# Mutations in a minibinder designed against aminoglycoside adenylyltransferase

The target was aminoglycoside adenylyltransferase.

Target sequence: MTVSSDADKQLALIVEVQDLARELGIEVWLRGGWAMDFYLGRVTREHVDVDWFAWAEDAPALTVAFAARGFVRLARAPAEQQLDYTTGDVELGFAFLARDPEGHVIVAGGPWAGARWPDGMLDTPPGKLAGVSCPIISPEAQIEIKLMTPVWRPHRPRRPKDAEDIERLREGLAR

Starting binder sequence: MQFSEEVLEKAFSLLAEKGGDLKAAVEEIKRLVRSSENPELYREMLEALRVKFGARYAKAERELQ

Computed backbone of the complex, before any changes:
């Protein structure tokens, strides 16, 4: 285990966000590296931030709630696409979901609005890690999203950690 | 997962090589279907892009006609 004190802070933040979502009646799902670790049941590496999906219609309520709790917004993207915050210690972000007329889960805003997120992404049991249970996106969706990174970021090389994460997820799916 | 990881990776990599230009990517893959000894891979790549991009894909196809 190479877990740092930052992992403990991020786990505490995950619990705090879940409690907030419950109070607001809002659905949230972990995505990114923490979703992988919650799927696998162990901390596999250091994570930079805590990433989430939420429904686009819940963005105003999230904005109000985080401001009321003293979270500082990081103005990195239009609010209809993504909301990013910091506590001073830990960063988190929400990417927003919508549905098309046929019921598919799609990108809610930004240049790729309307593109489909992976099938079955939200139809998986919660992940569990360190006694915490949290909604996550499915491991298959995690792999597919990591494969799409060059599309979202066409001028950046594929990160080595993306390939490593894909392999970890493949191994988890094989178990 | 509806598509294999190989199909998805190749389709998304080609789209990224075209700078996210879906029309250019679809045009290139259609050319490869016609010219390749193994067109089945390229047909699956087109289907993956069609599923992922829906109306954007349909628009790209109309503009290539």
């Amino acid at each position: 285990m190479t877990v740092s004190s930052d992992a403990d802070k991020q786990l505490a933040l995950i619990v705090e966000v879940q409690d907030l979502a419950r109070e607001l009646g809002i659905e949230v799902w972990l995505r990114g590296g923490w979703a992988m670790d919650f799927y696998l049941g162990r901390v596999t590496r250091e994570h930079v931030d805590v990433d989430w999906f939420a429904w686009a219609e819940d963005a105003p309520a999230l904005t109000v709630a985080f401001a009321a709790r003293g979270f500082v917004r990081l103005a990195r993207a239009p609010a209809e696409q993504q909301l990013d915050y910091t506590t001073g210690d830990v960063e988190l972000g929400f990417a927003f979901l919508a549905r098309d007329p046929e019921g598919h889960v799609i990108v809610a805003g930004g240049p790729w609005a309307g593109a489909r997120w992976p099938d079955g992404m939200l139809d998986t049991p919660p992940g569990k890690l360190a006694g915490v249970s949290c909604p996550i996106i499915s491991p298959e969706a995690q792999i597919e999203i990591k494969l799409m990174t060059p599309v979202w970021r066409p001028h950046r090389p594929r990160r080595p950690k993306d390939a490593e994460d894909i392999e970890r997820l493949r191994e988890g799916l094989a178990r | 997962m509806q598509f294999s990881e190989e199909v998805l990776e190749k389709a998304f990599s080609l789209l990224a090589e075209k700078g996210g230009d879906l029309k250019a990517a679809v045009e290139e893959i259609k050319r490869l279907v016609r010219s390749s000894e193994n067109p089945e891979l390229y047909r699956e790549m087109l289907e993956a892009l069609r599923v992922k991009f829906g109306a954007r894909y349909a628009k790209a196809e109309r503009e290539l006609q």

All structures and effects reported here are predictions from a structural model and, however plausible, have not been verified by measurement.

## F53L

F53L, compared with the current lead (the starting design), was predicted to reduce affinity for the target. F53 sat in the loop between binder helices 3 and 4, where its ring lay against W112 and A115 of a target loop. Leucine kept the contact with W112 but no longer reached A115. Elsewhere, binder M1 met target E144, and binder F12 lost contact with target L147. Leucine is hydrophobic but smaller than phenylalanine and not flat, so it probably covered this surface less completely.

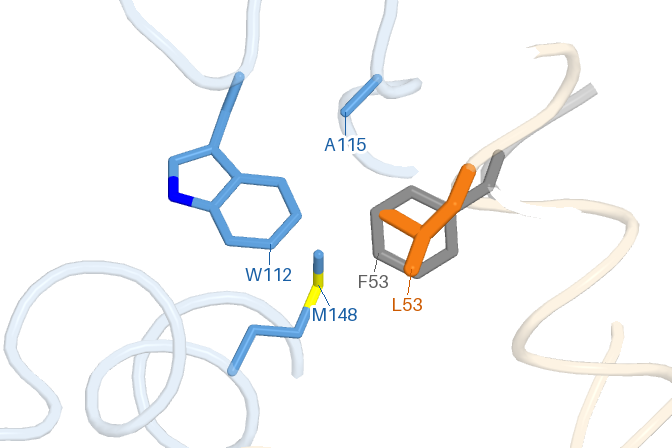
F53L beside target W112, A115 and M148, with the old side chain in gray, the new one in orange and the target's residues in blue. These views use one predicted model apiece and draw its polar contacts as dashes; the discussion ignores those that don't recur across predictions.

## E5A

The predicted change in binding for E5A was a decrease. E5, near the start of binder helix 1, rested against target I143 and L147 and formed a salt bridge with target R170, all helical residues. Alanine only grazed L147 and R170, and a new contact between binder A16 and target V151 did not compensate. Because the mutation removed both the charge and most of the side chain, this mutant alone could not show which mattered.

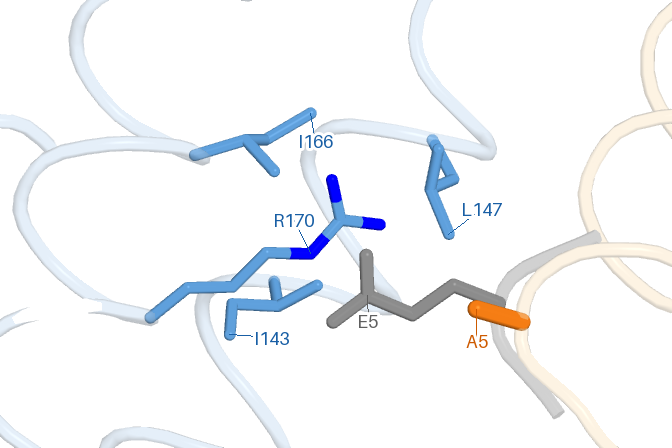
E5A with target I143, L147, I166 and R170.

## F53V

F53V in the binder was expected to lower affinity for the target sharply. The mutant could not be placed reliably on the target, so no new contacts could be assigned. Valine is shorter than leucine and branches close to the backbone. It plausibly fell short of the W112 and A115 surface on the target that phenylalanine had covered, extending the trend seen with F53L.

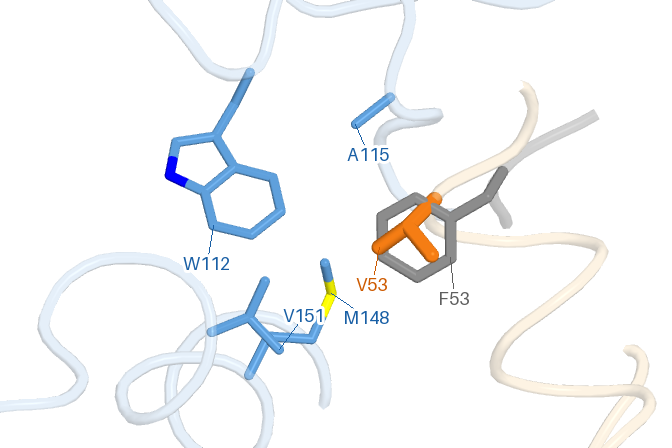
F53V with target W112, A115, M148 and V151.

## E5M

E5M, relative to the current lead, was predicted to leave affinity about the same. Methionine stayed against target I143 but gave up the L147 contact and the salt bridge to R170. Binder A16 and F53 picked up contacts with target V151 and M148, respectively, while binder F12 lost V151. Taken with E5A, this suggested that the salt bridge was replaceable, provided the side chain was long enough to reach I143. With no gain, the lead kept E5.

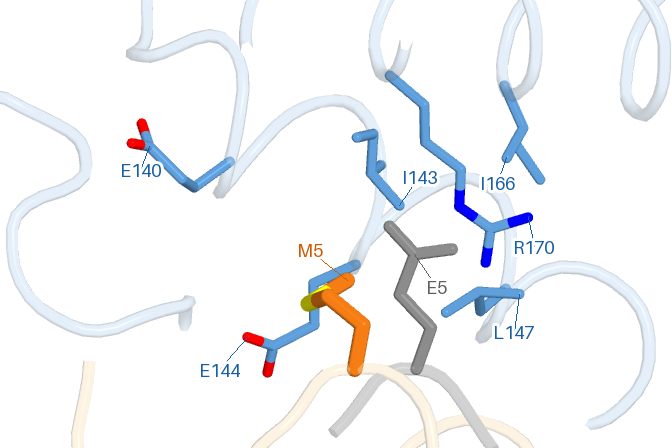
E5M with target E140, I143, E144, L147, I166 and R170.

## F12L

For F12L, the predicted effect on binding was a large decrease. F12 projected from binder helix 1 onto L147, M148 and V151, a hydrophobic patch on a target helix. With leucine there, the model gave no dependable arrangement of the complex. Since the mutation preserved hydrophobicity, the likely deficit was the reach and broad face of the aromatic ring.

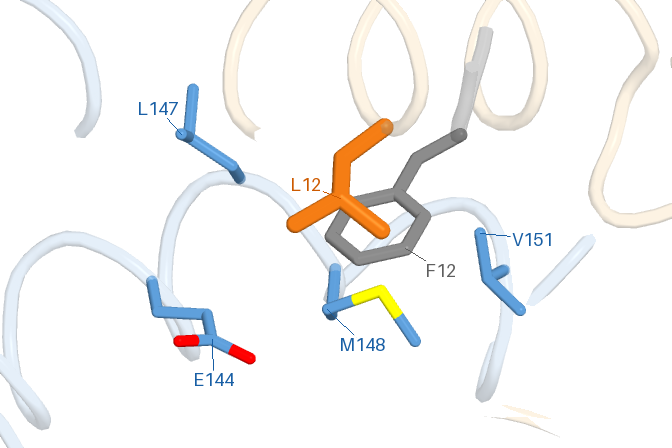
F12L with target E144, L147, M148 and V151.

## E9K

E9K in the binder was expected to weaken binding to the target. E9, on helix 1, had leaned against target L147. Lysine instead met target P150 and V151, and the binder shifted its position. Binder M1 gained contact with target M148, and binder F12 and L15 with target W112, but binder E5 lost its hold on target I143, L147 and R170. The new contacts apparently did not repay that loss. The target carries R158 and R170 in this region, which may make a positive charge unwelcome, although the contacts did not establish the cause of the shift.

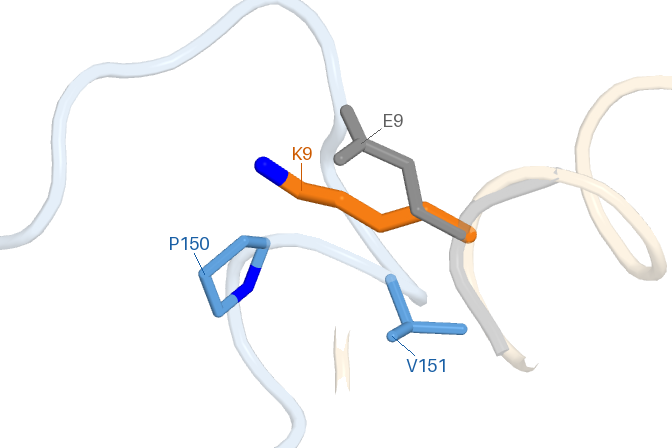
E9K with target P150 and V151, showing the old binder superimposed on the new pose.

## F53W

Set against the current lead, F53W was predicted to reduce affinity. Tryptophan retained the contacts with target W112 and A115 and extended to V151, but binder R56 lost its hydrogen bond to the backbone of target A113. The larger ring may have disturbed the fit against the target loop. As both smaller and larger replacements fared worse, phenylalanine appeared to be the best size match among those tried.

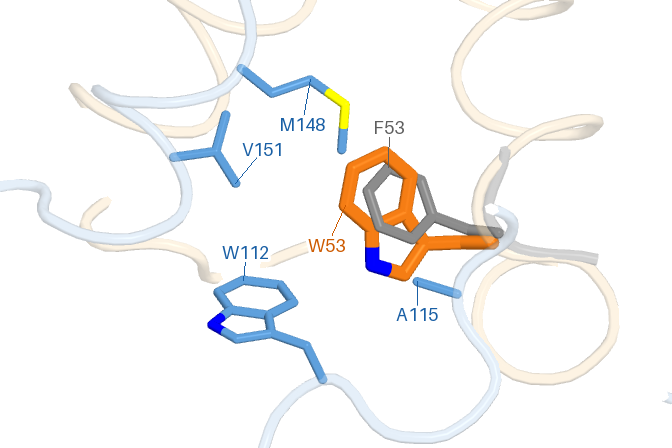
F53W with target W112, A115, M148 and V151.

## F12M

The modelled change in binding for F12M was a decrease. Methionine still touched target M148 and V151 but not L147, which was contacted by binder L8 instead. Binder E5 also lost target I143. The long, flexible side chain probably reached further into the hydrophobic patch than leucine could, which would explain the milder penalty, yet it covered less than phenylalanine.

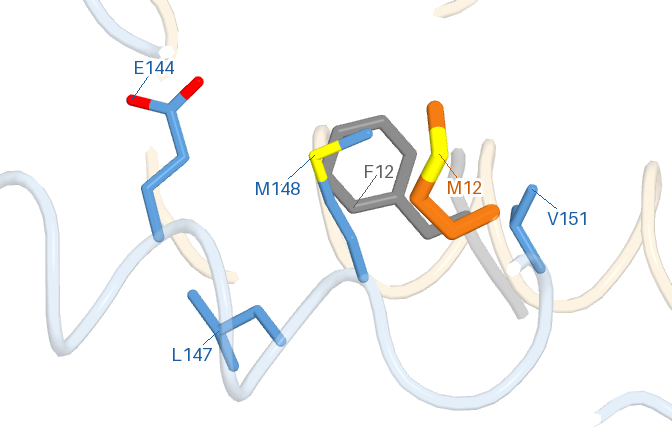
F12M with target E144, L147, M148 and V151.

## L15H

L15H in the binder was expected to lower affinity substantially. L15 lay one turn along helix 1 from F12 and shared target V151 with it. The histidine mutant had no well-defined position on the target. A polar ring at this hydrophobic contact may have been shielded from water without finding a hydrogen-bond partner, though its different shape could also have contributed.

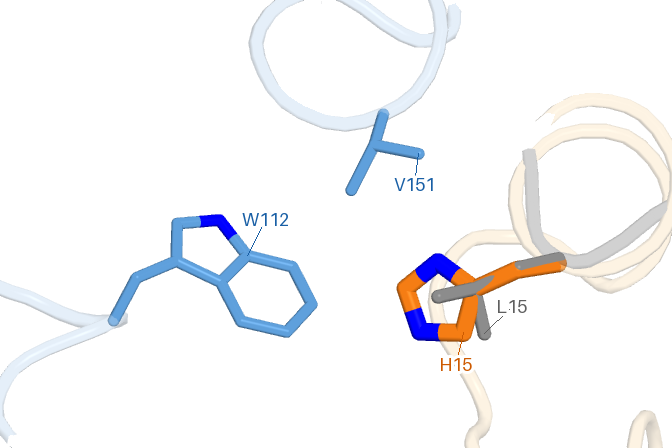
L15H with target W112 and V151, showing the mutant superimposed on the earlier design's pose.

## A16W

A16W, compared with the current lead, was predicted to reduce affinity for the target. A16, late in binder helix 1, touched target P150. Tryptophan kept that contact and added P154 in the following target loop, with no losses elsewhere. The contacts therefore did not explain the result. One possibility was that the bulky ring hindered a close approach of the helix to that loop.

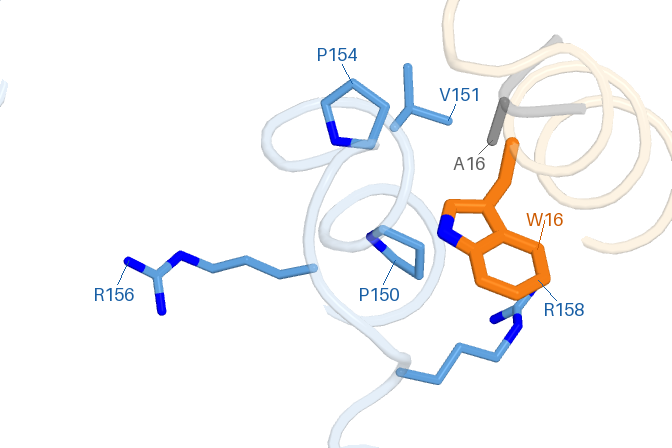
A16W with target P150, V151, P154, R156 and R158.

## K52E

For K52E, the computed effect on binding was a steep decrease. K52, at the end of binder helix 3, formed a salt bridge with target E144, and its backbone was hydrogen-bonded to the backbone of target R116. No credible binding geometry emerged for the mutant. Reversing the charge would have put a carboxylate next to E144, probably turning an attraction into a repulsion.

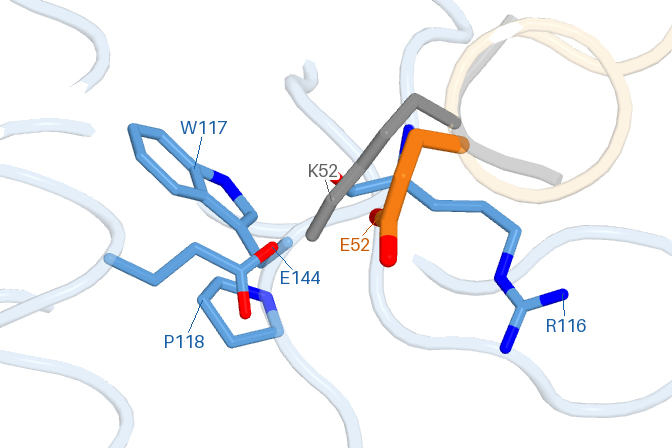
K52E with target R116, W117, P118 and E144, showing the mutant overlaid on the earlier design's pose.

## F12R

F12R in the binder was expected to lower affinity severely. The contacts of F12 with target L147, M148 and V151 had no identifiable counterpart, because the mutant's placement was too uncertain. Arginine is long, but its charged tip is costly to bury against nonpolar side chains. Together, the mutants at this position suggested a need for both hydrophobicity and a broad ring. The starting design remained the lead.

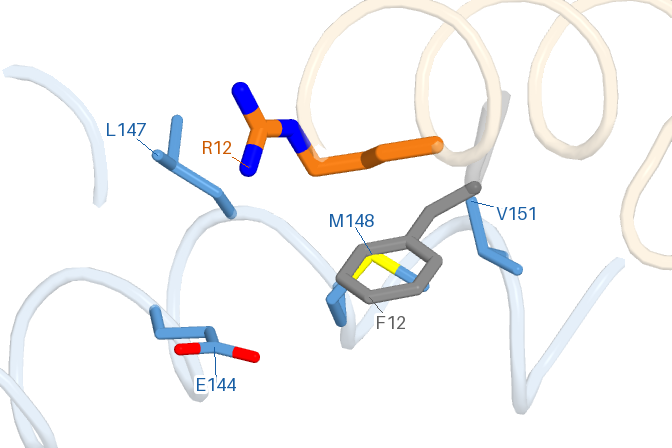
F12R with target E144, L147, M148 and V151.

## R56H

R56H, measured against the current lead in the model, was predicted to enhance affinity greatly. R56, on binder helix 4, had rested against target W112 and hydrogen-bonded to the backbone of target P111 and A113. Histidine kept the W112 contact and the A113 bond but not the P111 bond. Binder A16 gained contact with target V151, and binder F53 with target M148. A compact aromatic ring may suit the tryptophan surface and have less flexibility to lose on binding than arginine, while still offering a hydrogen bond. This mutant became the current lead.

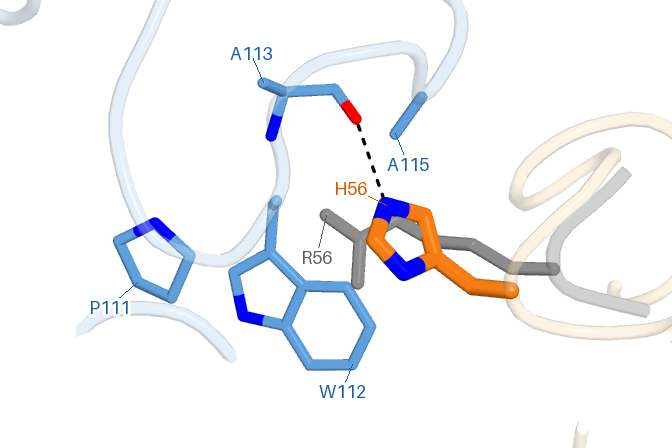
R56H with target P111, W112, A113 and A115.

## K52F

The predicted change in binding for K52F, made on the R56H lead, was a decrease. Phenylalanine preserved the backbone hydrogen bond with target R116 but exchanged the salt bridge to E144 for a contact with M148. Binder M1 and L8 gained contacts with target E144 and L147, respectively, and binder E9 gained a backbone hydrogen bond to target R158. However, the A16 and F53 contacts that had arrived with R56H disappeared. The moderate penalty for a neutral residue and the severe one for glutamate both pointed to the value of a positive charge facing E144, and K52 was retained.

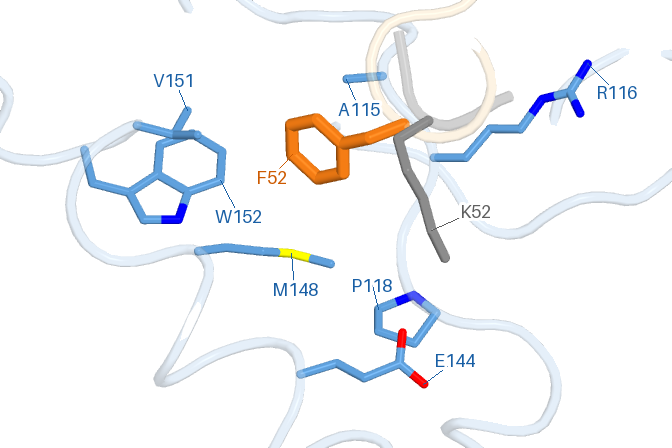
K52F with target A115, R116, P118, E144, M148, V151 and W152.

## G54P

G54P in the binder was expected to raise affinity for the target. G54, at the start of helix 4, had made no consistent contact, whereas proline lay against target R116. The hydrogen bond from binder H56 moved from the backbone of target A113 to that of P111, and binder F53 lost target M148. Proline is well tolerated at the start of a helix and restricts the backbone, so it may have steadied this segment as well as adding contact surface. G54P/R56H became the current lead.

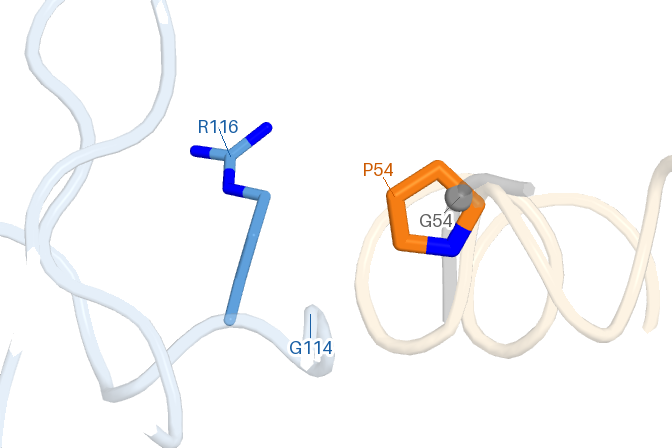
G54P with target G114 and R116.

## A16G

A16G, compared with the current lead, was predicted to enhance affinity. The alanine contact with target P150 gave way to a hydrogen bond between the backbones of binder G16 and target H155. Target R158 gained hydrogen bonds with binder S13 and, through a backbone interaction, with binder E9. Binder F53 also reached target V151. Glycine usually costs helix stability, but removing the methyl group probably let helix 1 settle closer to the target loop, consistent with the penalty for tryptophan here. The mutation was carried forward.

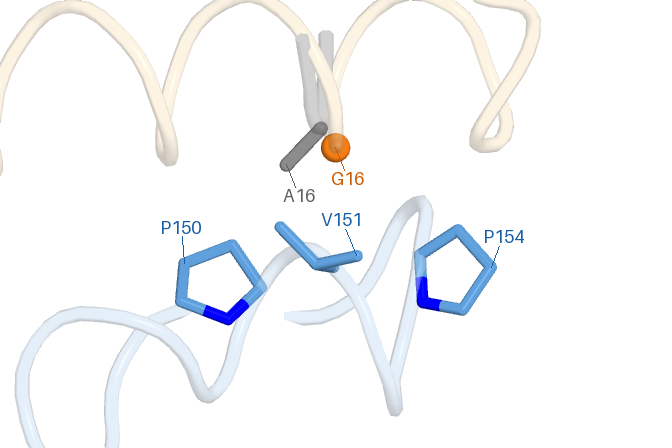
A16G with target P150, V151 and P154.

## Final design and interface preferences

The best design overall was A16G/G54P/R56H. It was predicted to bind far better than the starting design, and its interface was modelled with confidence.

Final binder sequence: MQFSEEVLEKAFSLLGEKGGDLKAAVEEIKRLVRSSENPELYREMLEALRVKFPAHYAKAERELQ

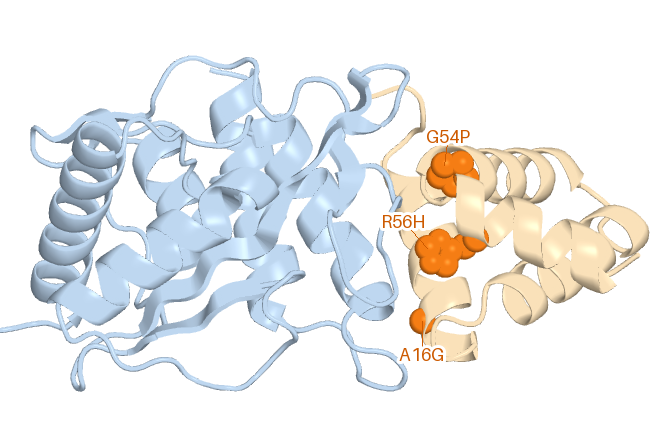
The final complex, with the target in pale blue, the binder in pale orange and the side chains that differ from the start as orange spheres.

The predictions favored a hydrophobic centre, with binder F12 covering target L147, M148 and V151, and binder L15 also against V151. Binder F53 bridged target V151 and the loop residues W112 and A115, and binder L22 added a contact with W112. Phenylalanine outperformed every replacement tried at binder positions 12 and 53.

Around this centre, the predictions favored a positive residue at binder position 52, facing target E144, and a long side chain at position 5, either glutamate or methionine, reaching target I143. At the target loop from P111 to R116, they favored histidine at binder position 56 and proline at 54. Near target H155 and R158, they favored glycine at binder position 16, with E9 and S13 taking part in hydrogen bonds.

The predictions argued most strongly against leucine or arginine at binder position 12, histidine at 15, a negative charge at 52 and a short side chain at 53. They also disfavored alanine at position 5, lysine at 9, and tryptophan at 16 or 53, where extra contact did not bring better predicted binding.